Biochemist: An arginine sits beside a proline in one loop of our target, a DUF4326 domain-containing protein from a marine sediment metagenome. We have an 84-residue minibinder to mutate against it.

Target: MMAVVLNRRDLPRGVIPPGAVYVGRPTKWGNPFPLTGLVMAVGTPERERHQAVVEQYRRWIQTQPHLMASLRDLSCKDLVCWCSPLPCHADVLLELAAEAAG

Starting binder: NNEYLEAEVKKYAEKLKEYPDDYKEIVRLAKKVKRSGSKKDRSKLKKKLYKTLKKVYKDLKMYLTEDELSFFADEMADYLVKNQ

Here is the predicted structure of the unmutated complex.
């Protein structure tokens, strides 16, 4: 079974599915790069803006040894965030966790 | 599997003690929720936690969205009520 990214807004109130991991703020997995911190041209599509923040996260997390060492803890687990189906830092976590496992 | 969320909840429950007037009111509200079990009391507790956490994260210069703050306030509320 392929692990997926779930949006907290699509889940019943007060519920995180068994075996799923919440990776949003304020946990250590949260994306420290706010969307409002981007400098992009007015009118940049929402998906493109989200992708830019995700790429900041991708570069940043690889400089964080404590997080990189912990990635296997996320292997094969669904991840809960707030942005899916738009690009989300959880997409990076799924990719890196799978690489760490294999 | 939510050990990271649980760790943050415990950490910020301790952090709230650095805001003693807010903490006192939060504890008072949490005790009331535990006694009554009412949705109205729970909503009051969540609103106080939301406002207090917003202040805490502003002081720490941390970015949380409104959805993240609301979600975390709910997690904090449940934890604090359970531990009264």
């Amino acid at each position: 079974m392929m692990a997926v990214v779930l949006n907290r807004r699509d889940l019943p109130r007060g519920v995180i599915p068994p075996g799923a991991v919440y990776v949003g703020r304020p946990t250590k997995w949260g994306n420290p790069f706010p969307l409002t911190g981007l400098v992009m041209a007015v009118g940049t599509p929402e998906r493109e803006r989200h992708q830019a923040v995700v790429e900041q996260y991708r570069r940043w997390i690889q400089t964080q040894p404590h997080l990189m060492a912990s990635l296997r803890d996320l292997s094969c687990k669904d991840l809960v965030c707030w942005c899916s189906p738009l690009p989300c830092h959880a997409d990076v976590l799924l990719e890196l966790a799978a690489e760490a496992a294999g | 599997n939510n050990e990271y969320l649980e760790a943050e909840v415990k950490k910020y429950a301790e952090k709230l003690k650095e805001y003693p007037d807010d903490y006192k009111e939060i504890v008072r509200l949490a005790k009331k929720v535990k006694r009554s079990g009412s949705k109205k009391d729970r909503s009051k507790l969540k609103k106080k936690l939301y406002k207090t956490l917003k202040k805490v994260y502003k002081d720490l210069k941390m970015y949380l969205t409104e959805d993240e703050l609301s979600f975390f306030a709910d997690e904090m509320a449940d934890y604090l009520v359970k531990n009264q």

Structural biologist: Every structure and binding outcome here is a computational prediction, with no assay behind it. That loop holds target R25 and P26, which meet binder L64. Binder E68 pairs with R25, and binder F71 lies against target R8, I16, Y22 and W82. The binder's first helix reaches target V21, Y22 and P26 through W29.

Biochemist: Would K47N in the binder compromise its hold?

Structural biologist: Unlikely; the predicted hold stays about the same. Neither side chain at this helix 3 position keeps contact with the target. The starting design remains the current lead.

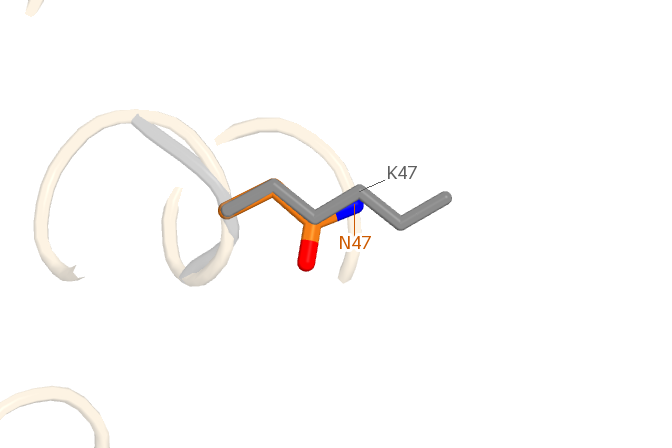
Binder K47N, old side chain gray and new orange, with no target residues (otherwise blue) near enough to draw. Dashes in these pictures mark polar contacts in a single prediction; the description keeps to bonds found in a majority of the models.

Biochemist: Would L64F+E68Y outcompete the current lead?

Structural biologist: No, it is predicted to lose badly, with no reliable pose. Loop residue L64 covers target R25 and P26, while E68 in helix 4 forms a salt bridge with R25 and hydrogen-bonds to its backbone. Losing the charge or crowding the loop could each explain it.

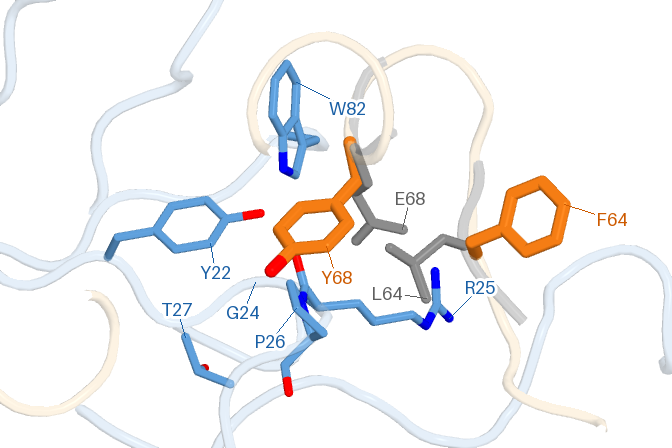
L64F+E68Y overlaid on the earlier pose, near target R25, P26 and W82.

Biochemist: Does E8L+F71Y gain or lose affinity?

Structural biologist: It loses predicted affinity. Binder L8 keeps the glutamate's contacts with target P26 and T27, but Y71 no longer reaches target I16. Binder Y4 and L5 also slip from target W29 and Y22, respectively. Neither mutation can be blamed alone.

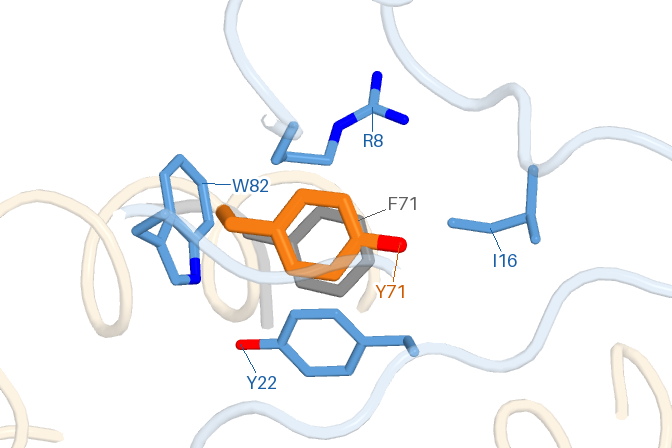
F71Y among target R8, I16, Y22 and W82.

Biochemist: Would you expect Y57F+F71W to destabilise the complex?

Structural biologist: Yes, severely; the prediction finds no convincing arrangement. Y57 in helix 3, which touches target P26, loses its hydroxyl. Tryptophan may also be too large for the space between target R8, I16, Y22 and W82.

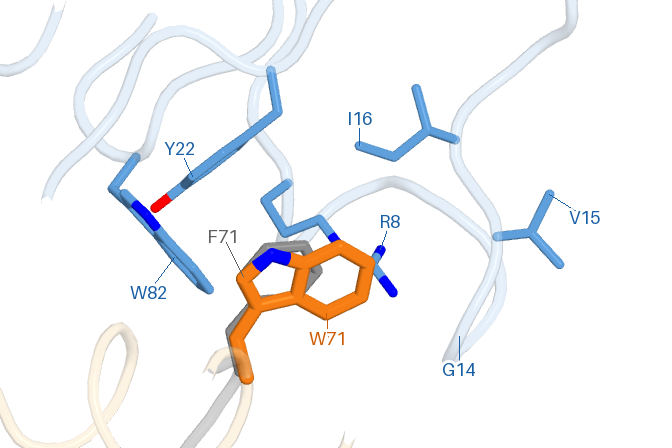
F71W beside target R8, I16, Y22 and W82.

Biochemist: Is D67I a gain, a loss or neutral?

Structural biologist: Neutral, as modelled, so it isn't kept. Isoleucine gives up the salt bridge to target R9 but packs against both R9 and W82, perhaps an even trade.

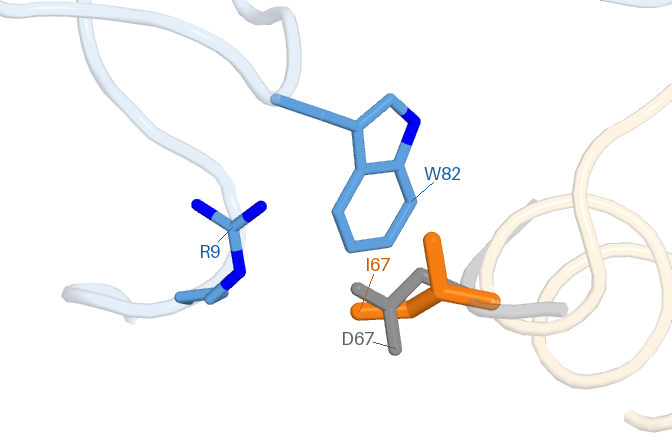
D67I next to target R9 and W82.

Biochemist: Would N2D+D67E weaken the hold?

Structural biologist: Unlikely; the predicted hold tightens, and this becomes the current lead. Binder residue 2 moves from target I16 to V21 and hydrogen-bonds to the backbone of Y22. The longer E67 keeps the salt bridge and W82 contact while also packing against R9. Either could help. Meanwhile, binder Y12 gains target P26, and Y4 leaves target V21 and T27.

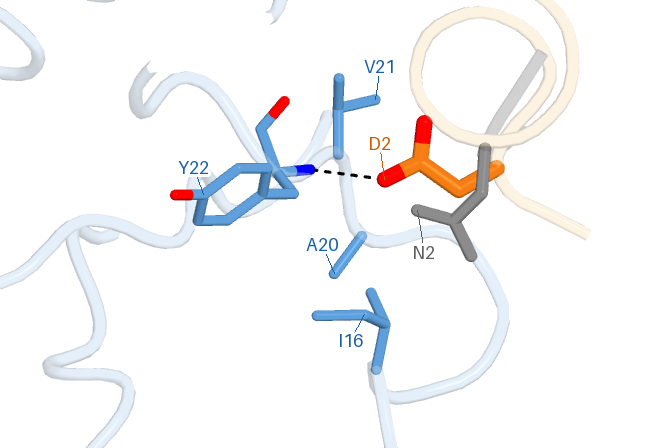
N2D near target I16, A20, V21 and Y22.

Biochemist: Could E8R+E68R beat the current lead?

Structural biologist: No, it is expected to lose heavily, and no dependable pose emerges. Both mutations reverse a charge, one beside target P26 and T27, the other facing target R25. There, repulsion plausibly replaces a salt bridge.

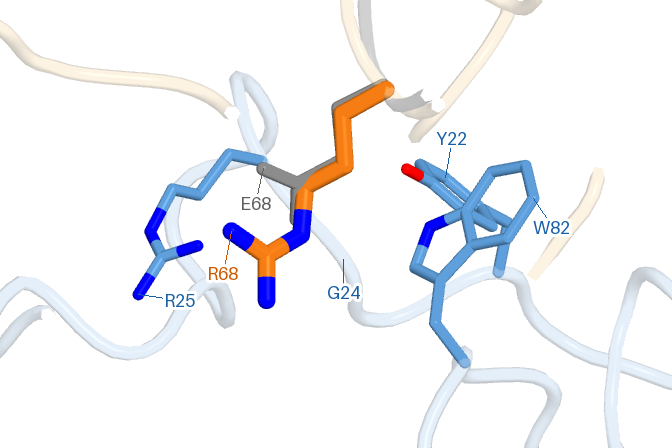
E68R superimposed on the earlier pose, with target Y22, G24, R25 and W82.

Biochemist: Which way does affinity move with L5N+E67L?

Structural biologist: Sharply down in the prediction, with the placement uncertain. Leucine cannot pair with target R9, but isoleucine was tolerated there earlier. I therefore suspect polar N5, replacing a leucine that rests on target Y22, though this step doesn't isolate it.

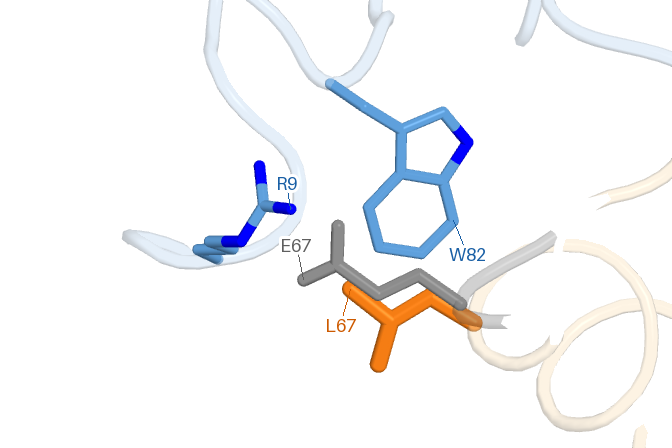
E67L alongside target R9 and W82.

Biochemist: Would D2K+F72K destabilise the complex?

Structural biologist: Yes, greatly, in the model, which settles on no clear pose. Lysine cannot accept a hydrogen bond from the backbone of target Y22 as D2 may, and K72 removes an aromatic ring from target P26. Both could matter.

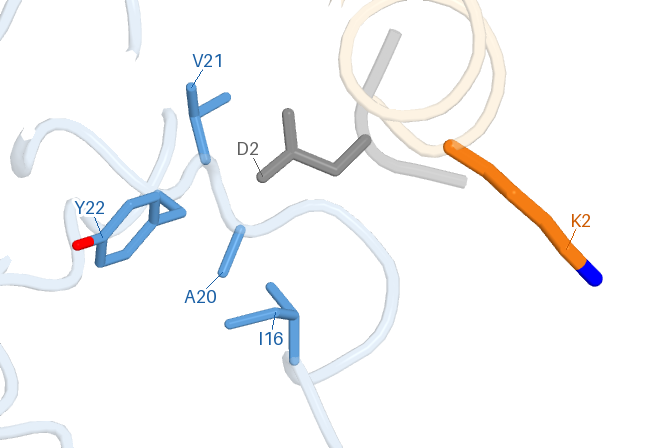
D2K placed on the earlier pose, by target I16, A20, V21 and Y22.

Biochemist: How would you label Y12F?

Structural biologist: A predicted gain, making it the current lead. Removing the hydroxyl leaves this helix 1 residue without its steady contact to target P26, while binder Y4 regains target V21. Those changes don't clearly explain the benefit.

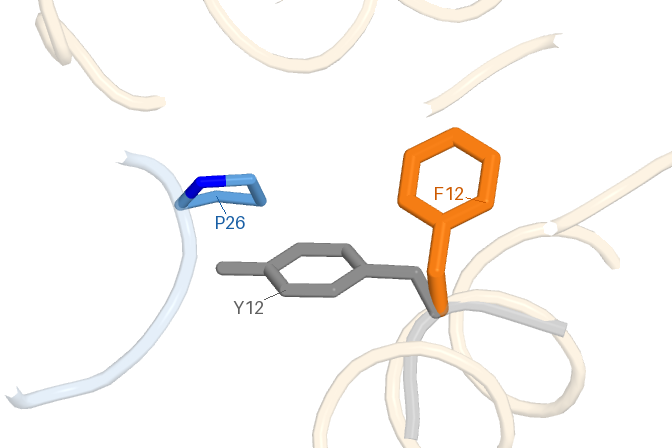
Y12F with target P26.

Biochemist: Would E68F compromise the hold?

Structural biologist: Yes, the predicted hold suffers badly, and the pose becomes unreliable. Phenylalanine can form neither the salt bridge nor the backbone hydrogen bond with target R25. This mutation comes alone, and agrees with the tyrosine and arginine variants: the site appears to want an acid.

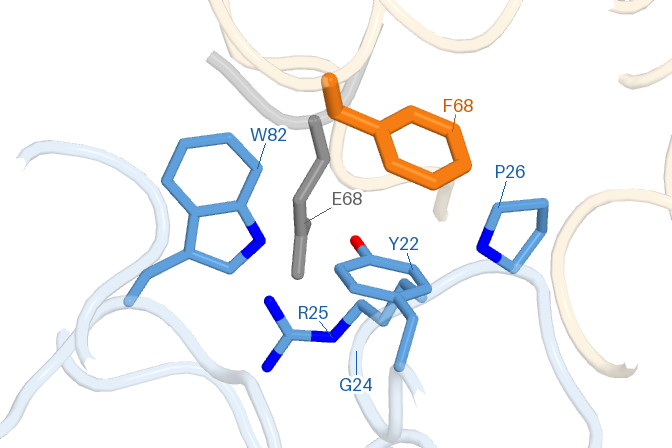
E68F laid onto the earlier pose, amid target Y22, R25, P26 and W82.

Biochemist: Would Y4H outcompete the current lead?

Structural biologist: No, it would plausibly lose. Histidine still touches target V21, W29 and D73, but gives up K28 and the hydrogen bond to D73. The smaller, more polar ring probably fills this patch less well.

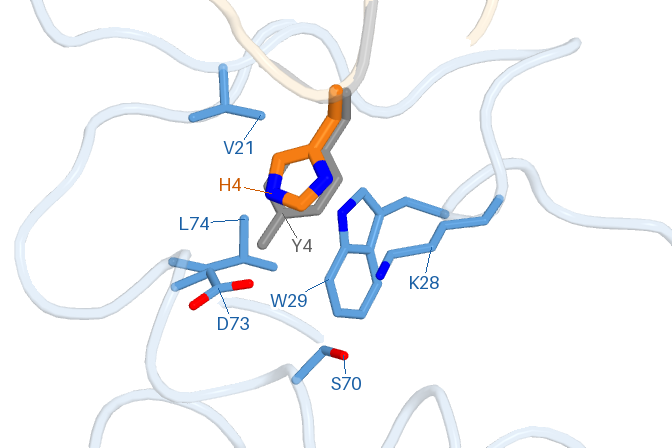
Y4H among target V21, K28, W29, D73 and L74.

Biochemist: Does E8A+S43N gain or lose affinity?

Structural biologist: Neither, by prediction, so the current lead stays. Binder A8 keeps target T27 but loses P26, which binder F12 now touches. Binder E3 no longer sits by the like-charged target D73. Position 43 makes no lasting contact either way.

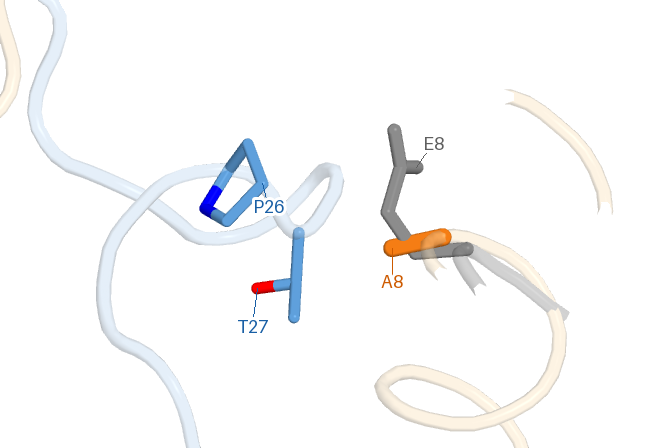
E8A beside target P26 and T27.

Biochemist: Do you expect L5M+E67I to destabilise the complex?

Structural biologist: Yes, it is likely destabilised. Methionine still meets target Y22, and isoleucine still meets R9 and W82, but the salt bridge goes. Binder F71 loses target I16, and Y4 trades its hydrogen bond to target D73 for packing on T27 and L74. The cause remains ambiguous.

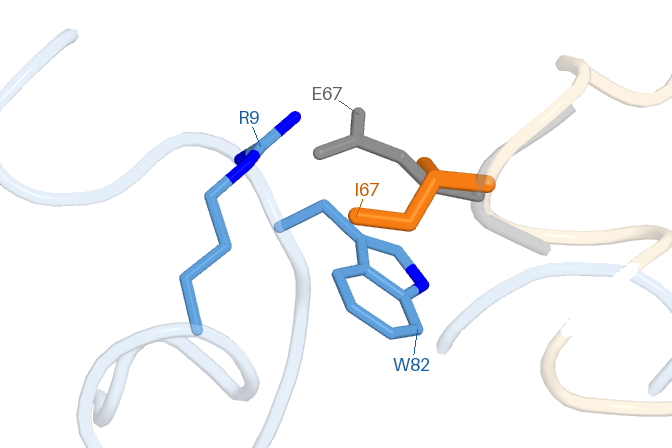
E67I against target R9 and W82.

Biochemist: Gain, loss or neutral for Y4L+E8Y?

Structural biologist: Computed as neutral, and not carried forward. Leucine abandons the tyrosine's contacts and touches only target T27. Binder Y8, however, spans target P26, T27 and K28 and hydrogen-bonds to the K28 backbone. One ring may compensate for the other.

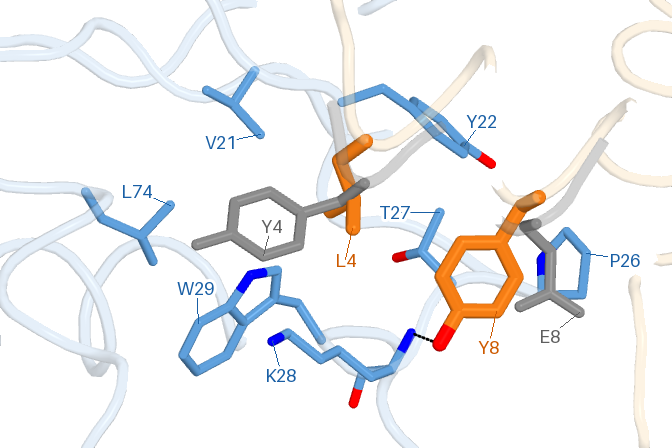
Y4L+E8Y near target V21, P26, T27, K28 and W29.

Biochemist: Would Y57W+E67D loosen the hold?

Structural biologist: Yes, the predicted hold is far weaker. Yet W57 still touches target P26, and D67 keeps the salt bridge to target R9, losing only the packing against it. The contacts don't account for so large a drop.

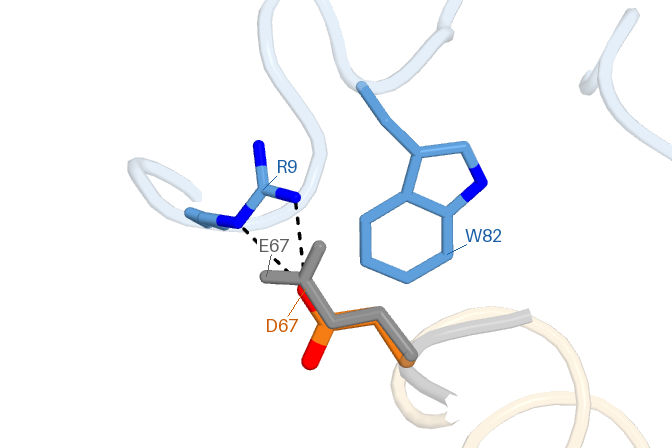
E67D facing target R9 and W82.

Biochemist: Would K47N win out on the present background?

Structural biologist: Plausibly not; it and the current lead look evenly matched. The position again has no steady target partner, so we retain lysine.

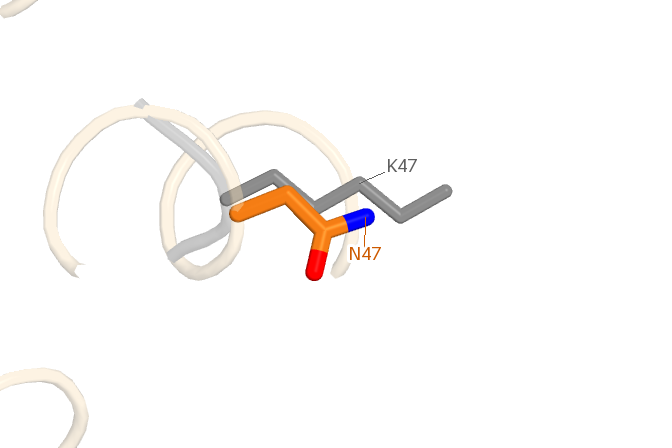
K47N, with no target residue within drawing range.

Biochemist: What happens to affinity with E8A+F71Y?

Structural biologist: Predicted affinity rises, giving a new current lead. Binder A8 touches target P26 and T27, while Y71 keeps target R8, Y22 and W82 but loses I16. Binder D2 adds packing on target Y22, and Y4 on target T27 and L74. The repulsion between binder E3 and target D73 disappears, as do the side-chain hydrogen bond from Y4 and the backbone one between E68 and target R25.

Earlier, E8A was in a neutral pair and F71Y in a losing one, with E8L on another background. Perhaps a small residue at binder position 8 lets helix 1 settle, but neither mutation earns the credit alone.

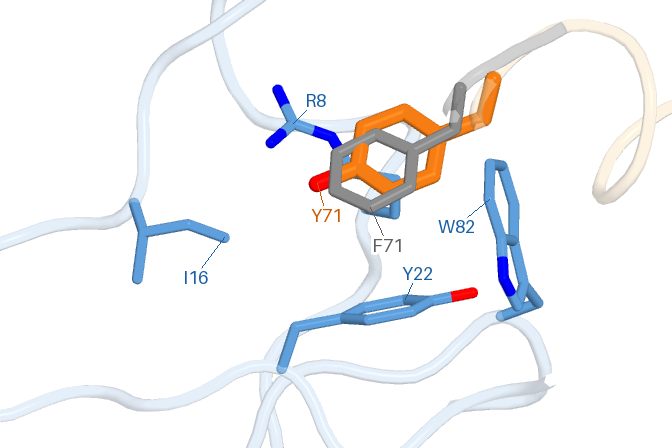
F71Y with target R8, I16, Y22 and W82.

Biochemist: Would Y4H+Y71F destabilise the complex?

Structural biologist: Yes, it is predicted to be less stable, so it is dropped. F71 recovers target I16, and E68 its backbone hydrogen bond. But histidine touches only target W29 and D73, where tyrosine covered V21, T27, K28, W29 and L74. That fits the earlier loss with Y4H alone, though Y71F may contribute.

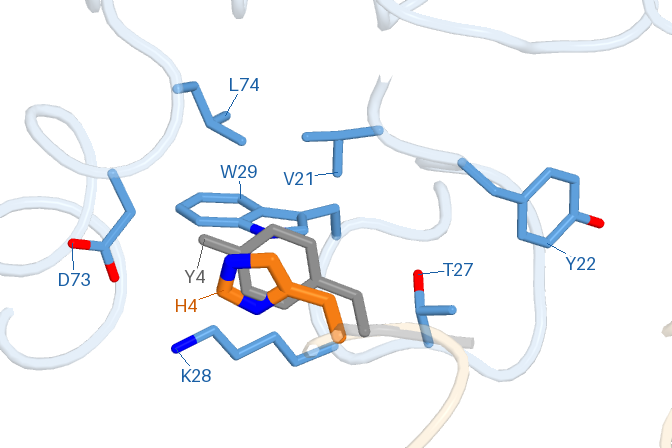
Y4H surrounded by target V21, T27, K28, W29, D73 and L74.

Biochemist: Which design comes out best overall?

Structural biologist: The one carrying N2D+E8A+Y12F+D67E+F71Y. It is predicted to bind far better than the start, with a confidently modelled interface.

Final binder: NDEYLEAAVKKFAEKLKEYPDDYKEIVRLAKKVKRSGSKKDRSKLKKKLYKTLKKVYKDLKMYLTEEELSYFADEMADYLVKNQ

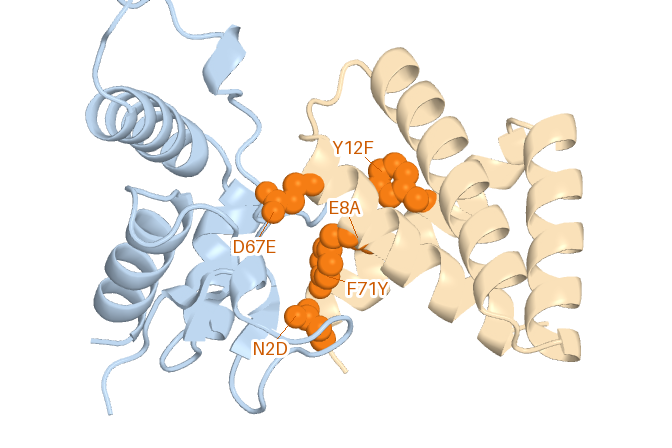
The whole final complex, target pale blue and binder pale orange, with side chains that differ from the start as orange spheres.

Biochemist: So what does this target want from a binder?

Structural biologist: Most clearly, the predictions favor glutamate at binder position 68, paired with target R25. They favor tyrosine over histidine at 4, against target V21 and T27 through W29, and phenylalanine over tyrosine at 12.

Evidence from paired mutations is less certain. It supports aspartate at 2 for the backbone of target Y22, leucine at 5 for its ring, and glutamate at 67 for target R9 and W82, although isoleucine can be tolerated there. Tyrosine at 71, against target R8, Y22 and W82, does best alongside alanine at 8. Binder Y57, L64 and F72 supply nonpolar surfaces around target P26 and are best kept.

The predictions argue against an aromatic or positive residue at 68 and, more tentatively, against tryptophan at 57 or 71, asparagine at 5, and lysine at 2 or 72.